The target is a beta-lactamase-inhibitor-like PepSY-like domain-containing protein from Sutterella megalosphaeroides, possibly just one domain of it: MADAVPEVVRAYVQTTFGDIPRIEWDFDEDTNTFEADFELAGDREVELRIRPDGTLFSAKEDVPASEIPEYVKAAALKEIPGARILGANKLTDRTGTVLWDVGLRATNNGRFYRNVRIPEQQLKR

The starting binder is a 114-residue nanobody: QVQLQESGGGLVQAGGSLRLSCAASGSISKFQTVGWYRQAPGKQREFVAISGRRRIDYAGSVKGRFTISRDNAKNTVYLQMNSLEPEDTAVYYCNVERGLDSYWGQGTQVTVSA

Co-folded model of the target and the binder:
Amino acid sequence: MADAVPEVVRAYVQTTFGDIPRIEWDFDEDTNTFEADFELAGDREVELRIRPDGTLFSAKEDVPASEIPEYVKAAALKEIPGARILGANKLTDRTGTVLWDVGLRATNNGRFYRNVRIPEQQLKR
Amino acid sequence: QVQLQESGGGLVQAGGSLRLSCAASGSISKFQTVGWYRQAPGKQREFVAISGRRRIDYAGSVKGRFTISRDNAKNTVYLQMNSLEPEDTAVYYCNVERGLDSYWGQGTQVTVSA
Repeated sequence: MADAVPEVVRAYVQTTFGDIPRIEWDFDEDTNTFEADFELAGDREVELRIRPDGTLFSAKEDVPASEIPEYVKAAALKEIPGARILGANKLTDRTGTVLWDVGLRATNNGRFYRNVRIPEQQLKR
Repeated sequence: QVQLQESGGGLVQAGGSLRLSCAASGSISKFQTVGWYRQAPGKQREFVAISGRRRIDYAGSVKGRFTISRDNAKNTVYLQMNSLEPEDTAVYYCNVERGLDSYWGQGTQVTVSA
């Protein structure tokens, strides 16, 4: 499988994430995309879906709580006041639009878990 | 597009066991995560179990009693529920996710009597 991956697709990973020692490659016939699965430091999983021409179809990246933007954390806590933030997935679609899927533990009963999706704000220009 | 159908719910006495099944219309081997959620009357839907590529996680209230698994050849996700308690009474939903896509089943009722 790896030897069938176009150079422009491999270049996307190299350009965006640097040298990744071990990438799990697959191909999705339904979307005509190459799938790259790998880990960054700290067991942070990344999944990329990349078209044969090297353009991004989607990305999903684990983000620890300490690296979640403060406005994202604030918006998530507004949805579930008093909850504890566990981490998030940063989701990027084919247009480059980013959505934060924030994982929360509700403290009311101490065992209620929930995810809240928060759009990335584009106010920072 | 993936369609999911849960089965295996029903009425059971406390301490009993049930196995829920979630049949998918497409291959589940391509989904990054599969999971089970539940919703009791008057409450929000809550996480029960999730199986990702490298990790399996359970809600604290079910850990040690419930087991999620999948059979890629049968395109089916399972939830084995042991030592059931009345507080486990809910509609149980399966979920599969791939990239940005998320698919849900219709749910199956589990009722645990004292």

Residues are numbered sequentially along each chain, not by an antibody scheme. All structures here are models, and every effect on binding is a prediction drawn from them.

The site lies mostly on the target's strands. Much of it is acidic, including Glu24, Asp28, Glu35, Asp37, Glu39, Glu45 and Glu47, with basic Arg49 and Lys60 nearby. Phe57, Ser58, Leu91 and Thr92 offer uncharged surface. The nanobody reaches the site with all three CDR loops, while its framework Phe47 rests on target Tyr113.

## Variant 1: T33E and A59F

Binder Thr33 in CDR1 only grazes target Lys60, and binder Ala59 in CDR2 only grazes target Tyr113. Replacing both is predicted to weaken binding relative to the starting design, which remains the running best. The model finds no reliable pose, and such faint original contacts do not explain why.

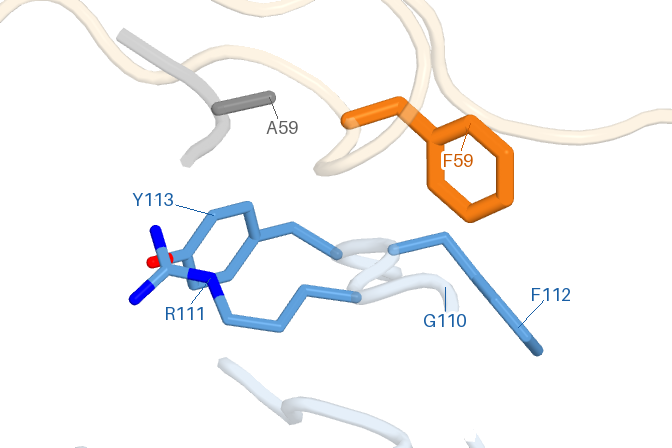
A59F beside target Arg111, Phe112 and Tyr113, with the old side chain gray, the new one orange and target residues blue. Here and below, any dashes link polar atoms that lie close in one sampled model; a bond that most other predictions lack is treated as absent in the text.

## Variant 2: R53F and G99L

Binder Arg53 in CDR2 lies against target Asp37 and forms a salt bridge with it, while Gly99 in CDR3 hydrogen-bonds through its backbone to target Glu47. This variant is less likely to bind, by the model, and has no dependable pose. Phenylalanine cannot pair with a carboxylate, a plausible cost, though the leucine may also contribute.

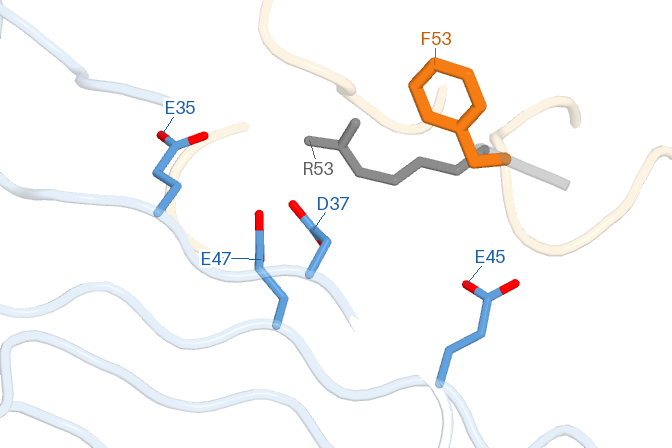
R53F, laid onto the earlier design's pose, with target Glu35, Asp37, Glu45 and Glu47.

## Variant 3: K30Y and R54I

Binder Lys30 in CDR1 forms a salt bridge with target Glu29. Arg54 in CDR2 bridges to target Glu24 and Glu39 and lies against Glu39 and Glu45. The pair is predicted to be deleterious, and the binder cannot be placed with confidence. Two positive charges are gone, and isoleucine probably suits the glutamates poorly because it offers them no polar group.

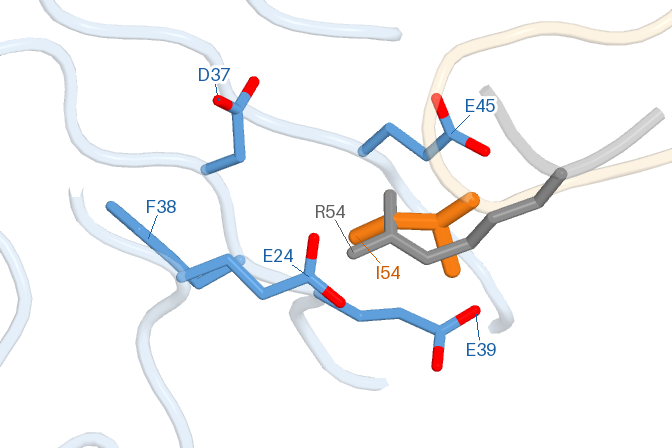
R54I among target Glu24, Asp37, Glu39 and Glu45.

## Variant 4: R54L and R98G

Binder Arg54 again gives up its place among the glutamates, this time alongside Arg98 in CDR3, which forms salt bridges with target Asp28 and Glu35 and lies against Asp28 and the like-charged Arg49. Predicted binding weakens, with no settled pose. Neither leucine nor glycine can hydrogen-bond through a side chain, so both acidic patches probably lose a partner.

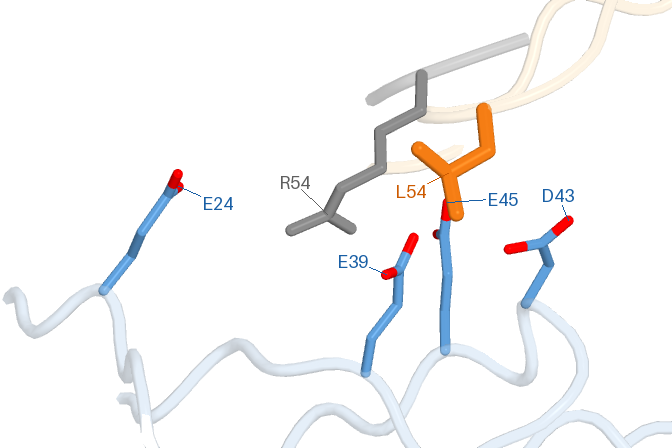
R54L near target Glu24, Glu39 and Glu45.

## Variant 5: Q32N and L100P

Binder Gln32 in CDR1 rests on target Glu47, and Leu100 in CDR3 on target Ser58, Leu91 and Asp93. These replacements are predicted to strengthen binding, and both enter the running best.

The shorter Asn32 hydrogen-bonds to Glu47, while Pro100 sits against Ser58, Thr92 and Asp93. Binder Phe47 gains a backbone hydrogen bond with target Tyr113, and binder Glu97 gains a salt bridge with target Arg117, though it also nears target Asp101. A better-placed amide and a stiffer CDR3 could each help, but their shares cannot be separated.

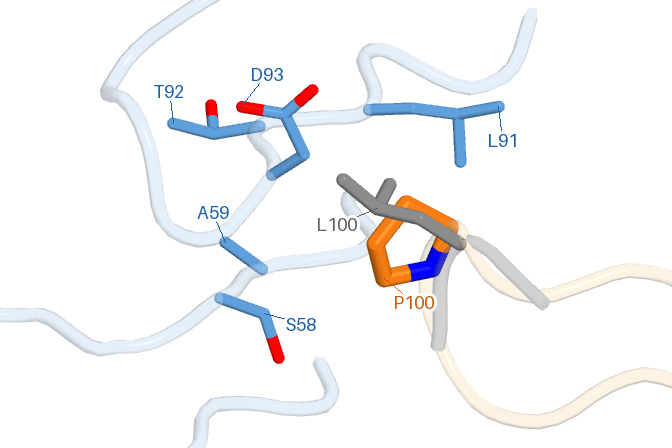
L100P with target Ser58, Leu91, Thr92 and Asp93.

## Variant 6: K30R and R54Y

In the running best, binder Lys30 just brushes target Asp30, and Arg54 forms salt bridges with target Glu24, Glu39 and Glu45. The model makes this variant less likely to bind.

The pose shifts. Arg30 bridges to target Asp26 and Glu35, but Tyr54 leaves the glutamates and hardly reaches target Asp62. Binder Arg53 swaps target Glu24 for Glu45, and Phe47 loses its backbone bond to target Tyr113. The new salt bridges apparently do not repay these losses.

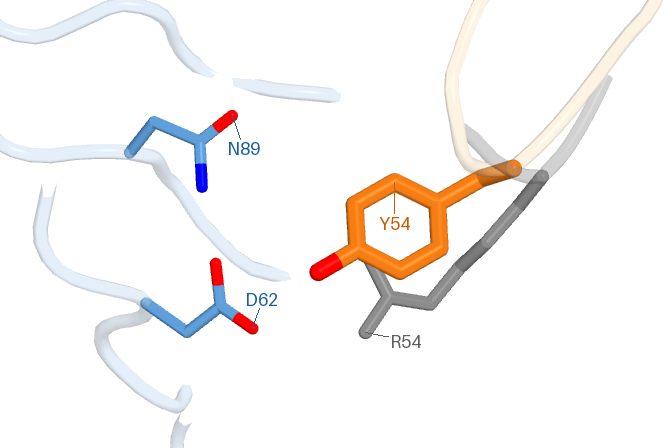
R54Y near target Asp62 and Asn89, with the old binder laid onto the new pose.

## Variant 7: G52S and R54Y

Binder Gly52 in CDR2 has no consistent target contact, whereas Arg54 engages three glutamates. Changing both is predicted to weaken binding.

The nanobody adopts a different pose, with Ser52 hydrogen-bonded to target Asn115. Tyr54 lies on target Leu86, Gly87, Gly103 and Asn115 and makes a backbone bond to Arg114. These contacts replace the original arrangement, perhaps because tyrosine fits the acidic cluster poorly.

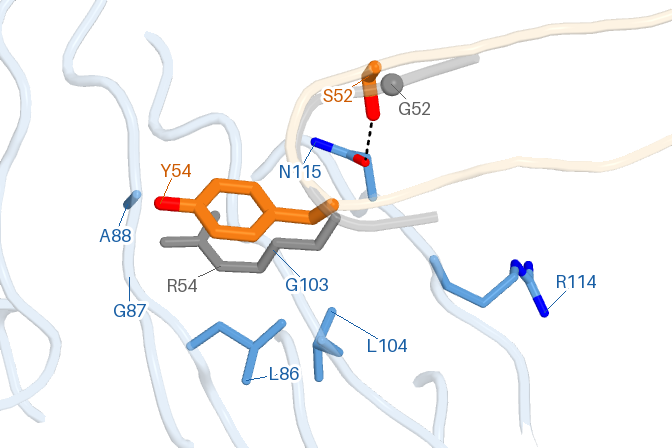
R54Y and G52S near target Leu86, Gly87, Gly103, Arg114 and Asn115, with the old binder laid onto the new pose.

## Variant 8: R54Y and R98I

Binder Arg54 pairs with target Glu24, Glu39 and Glu45, and Arg98 with target Asp28 and Glu35. Replacing them is predicted to be strongly deleterious, and no trustworthy pose emerges. The likely cause is that CDR2 and CDR3 each lose an electrostatic anchor at once.

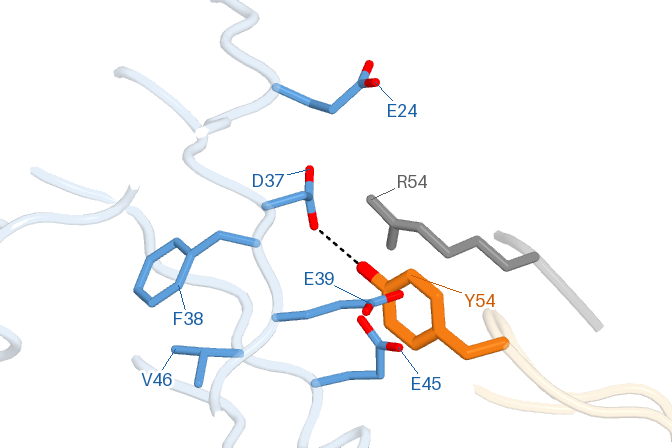
R54Y beside target Glu24, Asp37, Glu39 and Glu45.

## Variant 9: R98Y and P100F

Both replacements fall in CDR3, where Arg98 bridges to target Asp28 and Glu35 and Pro100 sits on target Ser58, Thr92 and Asp93. This variant is far less likely to bind, by the model, and its placement is unresolved. The two aromatic rings supply neither arginine's charge nor proline's backbone restraint, and either loss could matter.

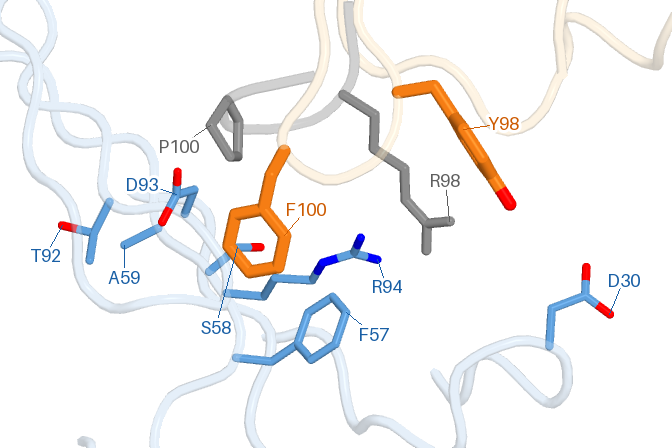
P100F and R98Y, laid onto the earlier design's pose, near target Asp30, Phe57, Ser58, Thr92 and Asp93.

## Variant 10: G99F and D101T

Binder Gly99 makes its backbone bond to target Glu47, and Asp101 in CDR3 forms a salt bridge with target Arg49. The predicted effect is weaker binding.

In a different pose, Phe99 bonds through its backbone to Arg49 and lies on target Leu91, Thr92 and Asp93, while Thr101 only skims target Phe57. The ring finds a surface, so the lost salt bridge may be the cost, although the pair leaves that open.

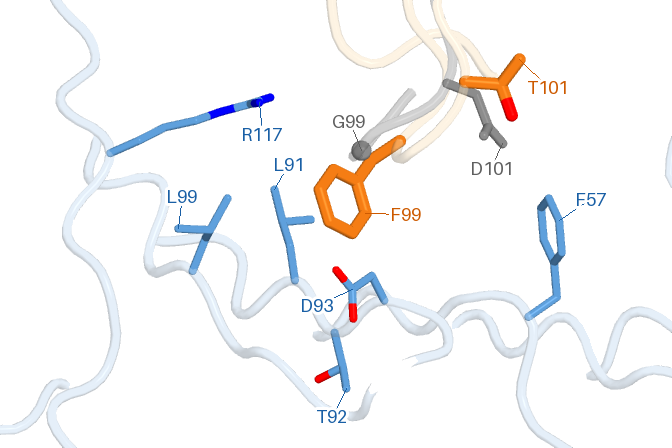
G99F and D101T near target Phe57, Leu91, Thr92 and Asp93, with the old binder laid onto the new pose.

## Variant 11: G99A and P100G

Binder Gly99, bonded to target Glu47, gains a methyl group, and Pro100 loses the ring that touches target Ser58, Thr92 and Asp93. Binding is predicted to weaken sharply, with no convincing pose. Glycine at 100 probably loosens the loop and removes packing that a small alanine cannot make up.

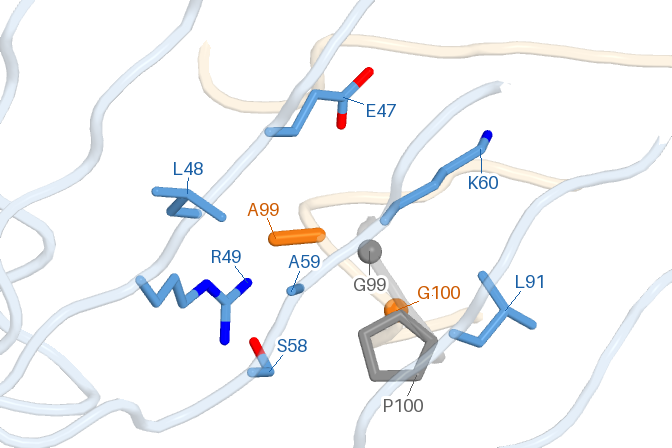
G99A and P100G with target Glu47, Arg49, Ser58, Lys60 and Leu91.

## Variant 12: N32S and R98L

Binder Asn32 hydrogen-bonds to target Glu47, and Arg98 pairs with target Asp28 and Glu35. The model rates this variant much less likely to bind and cannot settle on a pose. Serine may be too short to reach Glu47, and leucine, like the other uncharged residues tried at 98, cannot form salt bridges.

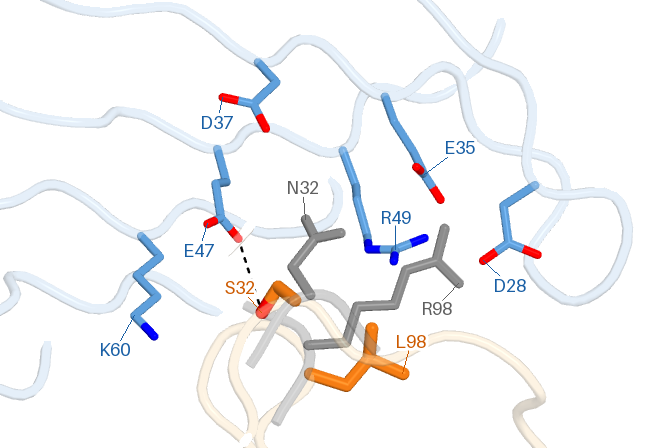
R98L and N32S among target Asp28, Glu35, Asp37, Glu47 and Arg49.

## Variant 13: T33L and G99L

Leucine replaces both binder Thr33, in slight contact with target Lys60, and Gly99, bonded to target Glu47. The combination is predicted to be highly deleterious and yields no reliable pose. Both positions have now fared poorly in several pairings, but the contacts do not reveal which is responsible here.

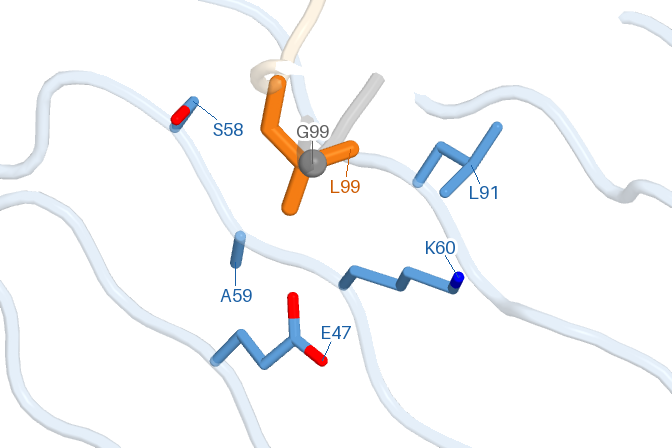
G99L beside target Glu47, Ser58, Lys60 and Leu91.

## Variant 14: K30R and D57N

Binder Lys30 just brushes target Asp30, and Asp57 in CDR2 makes no lasting target contact. The variant is more likely to bind, by the model, and becomes the running best with both replacements.

The contacts explain little. Arg30 only grazes target Asp28, Asn57 still has no regular partner, and binder Glu46 loses contact with target Phe112. Removing a negative charge may ease the approach to an acidic surface. The result also suggests that Arg30 was not the main liability in variant 6.

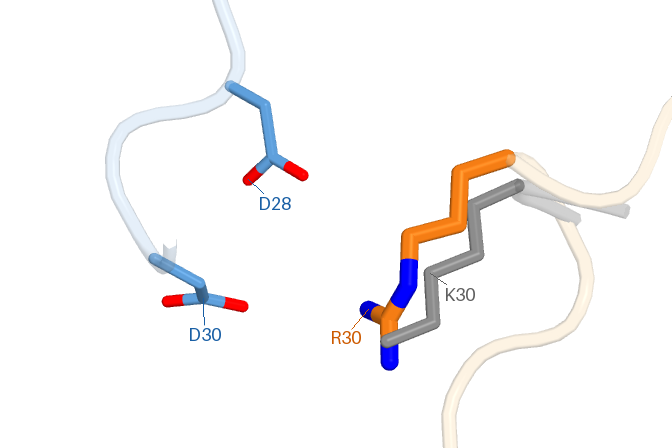
K30R near target Asp28 and Asp30.

## Variant 15: R54H and G99Y

Binder Arg54 forms salt bridges with target Glu24, Glu39 and Glu45, and Gly99 bonds to target Glu47 through its backbone. Together the replacements are predicted to be beneficial, and both pass into the running best.

The pose shifts. His54 lies against Glu39 and Glu45, hydrogen-bonding to the first and, through its backbone, to the second. Tyr99 makes a backbone bond to target Arg49 and spreads over target Ser58, Lys60, Leu91 and Thr92. Binder Arg98 gives up its bridge to target Asp28.

Histidine seems compact and polar enough to stay among the glutamates, unlike the earlier replacements at 54. Tyrosine adds broad packing where glycine had no side chain. Neither can be credited alone.

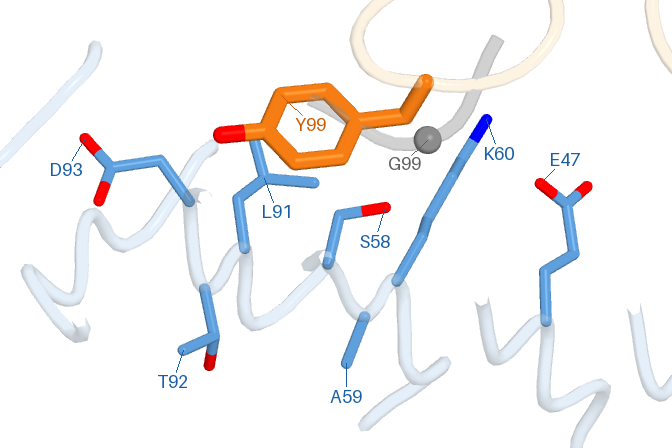
G99Y with target Glu47, Ser58, Lys60, Leu91 and Thr92.

## Variant 16: N32Y and R53L

Binder Asn32 now hydrogen-bonds to target Asp37 and Glu47, while Arg53 bridges to target Glu24 and Asp37 and rests on Glu45. Exchanging them is predicted to weaken binding.

In a shifted pose, Tyr32 hydrogen-bonds to target Asp28 and Arg49, and Leu53 hardly touches Glu24. Binder Ser29 gains contacts, but Arg30 loses the salt bridges to target Asp28 and Glu35 that it has in the running best. The bulky tyrosine may displace CDR1 while leucine leaves the acids unpaired.

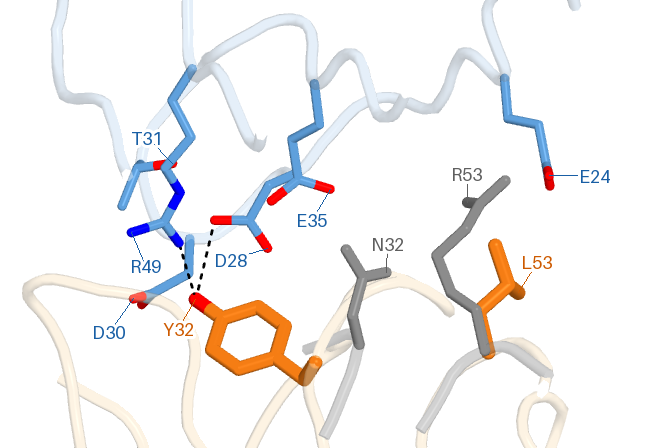
N32Y and R53L near target Glu24, Asp28, Glu35 and Arg49, with the old binder laid onto the new pose.

## Variant 17: G52S and H54Y

Binder Gly52 has no regular target partner, and His54 hydrogen-bonds to target Glu39 and Glu45. Predicted binding falls steeply.

As in variant 7, the pose is different, with Ser52 bonded to target Asn115 and Tyr54 away from the glutamates, here on target Leu86, Gly87, Ala88 and Gly103. Every variant with Tyr54 has fared worse, which suggests that a polar ring is not enough and that its size matters.

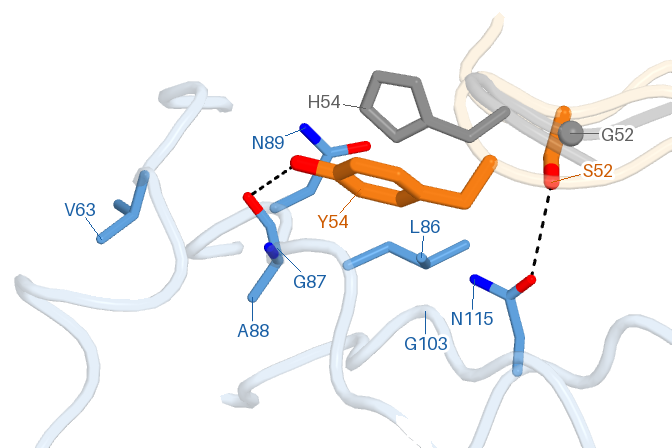
H54Y and G52S near target Leu86, Gly87, Ala88, Gly103 and Asn115, with the old binder laid onto the new pose.

## What this target wants

The best design overall is variant 15, carrying K30R, Q32N, R54H, D57N, G99Y and L100P: QVQLQESGGGLVQAGGSLRLSCAASGSISRFNTVGWYRQAPGKQREFVAISGRHRINYAGSVKGRFTISRDNAKNTVYLQMNSLEPEDTAVYYCNVERYPDSYWGQGTQVTVSA

It is predicted to be far more likely to bind than the starting nanobody, although its modeled interface is only moderately confident.

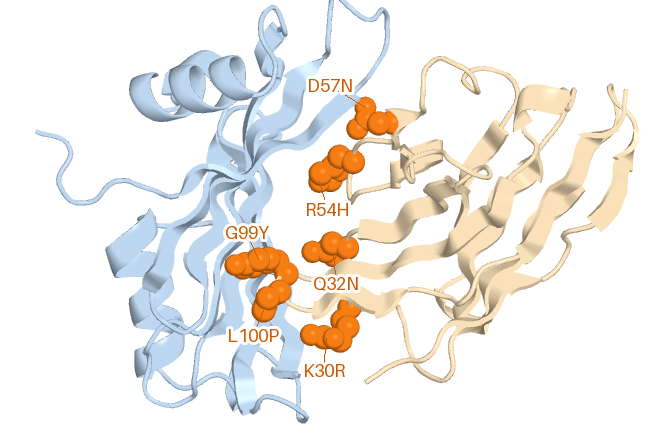
The whole final complex, with the target pale blue, the binder pale orange and side chains that differ from the start as orange spheres.

The predictions favor positive charges and hydrogen-bond donors facing the acidic strands. Binder Arg30 pairs with target Asp28 and Glu35, Arg53 with Glu24 and Asp37, and Arg98 with Glu35 and Asp37. Compact polar side chains fit alongside them, with binder Asn32 at target Asp37 and Glu47 and binder His54 at target Glu39 and Glu45.

In the rest of CDR3, the models favor Tyr99 across target Ser58, Lys60, Leu91 and Thr92, a rigid Pro100 against target Phe57, and an acidic Asp101 for target Arg49. Framework Phe47 keeps its place on target Tyr113.

The predictions argue against uncharged residues at binder positions 53 and 98, tyrosine or aliphatic residues at 54, and the loss of Pro100. Leucine and alanine at 99, and both replacements at 33, also fared poorly. Because every variant changed two positions, these preferences are inferences from pairs, best supported where the pattern recurs, as at 54 and 98.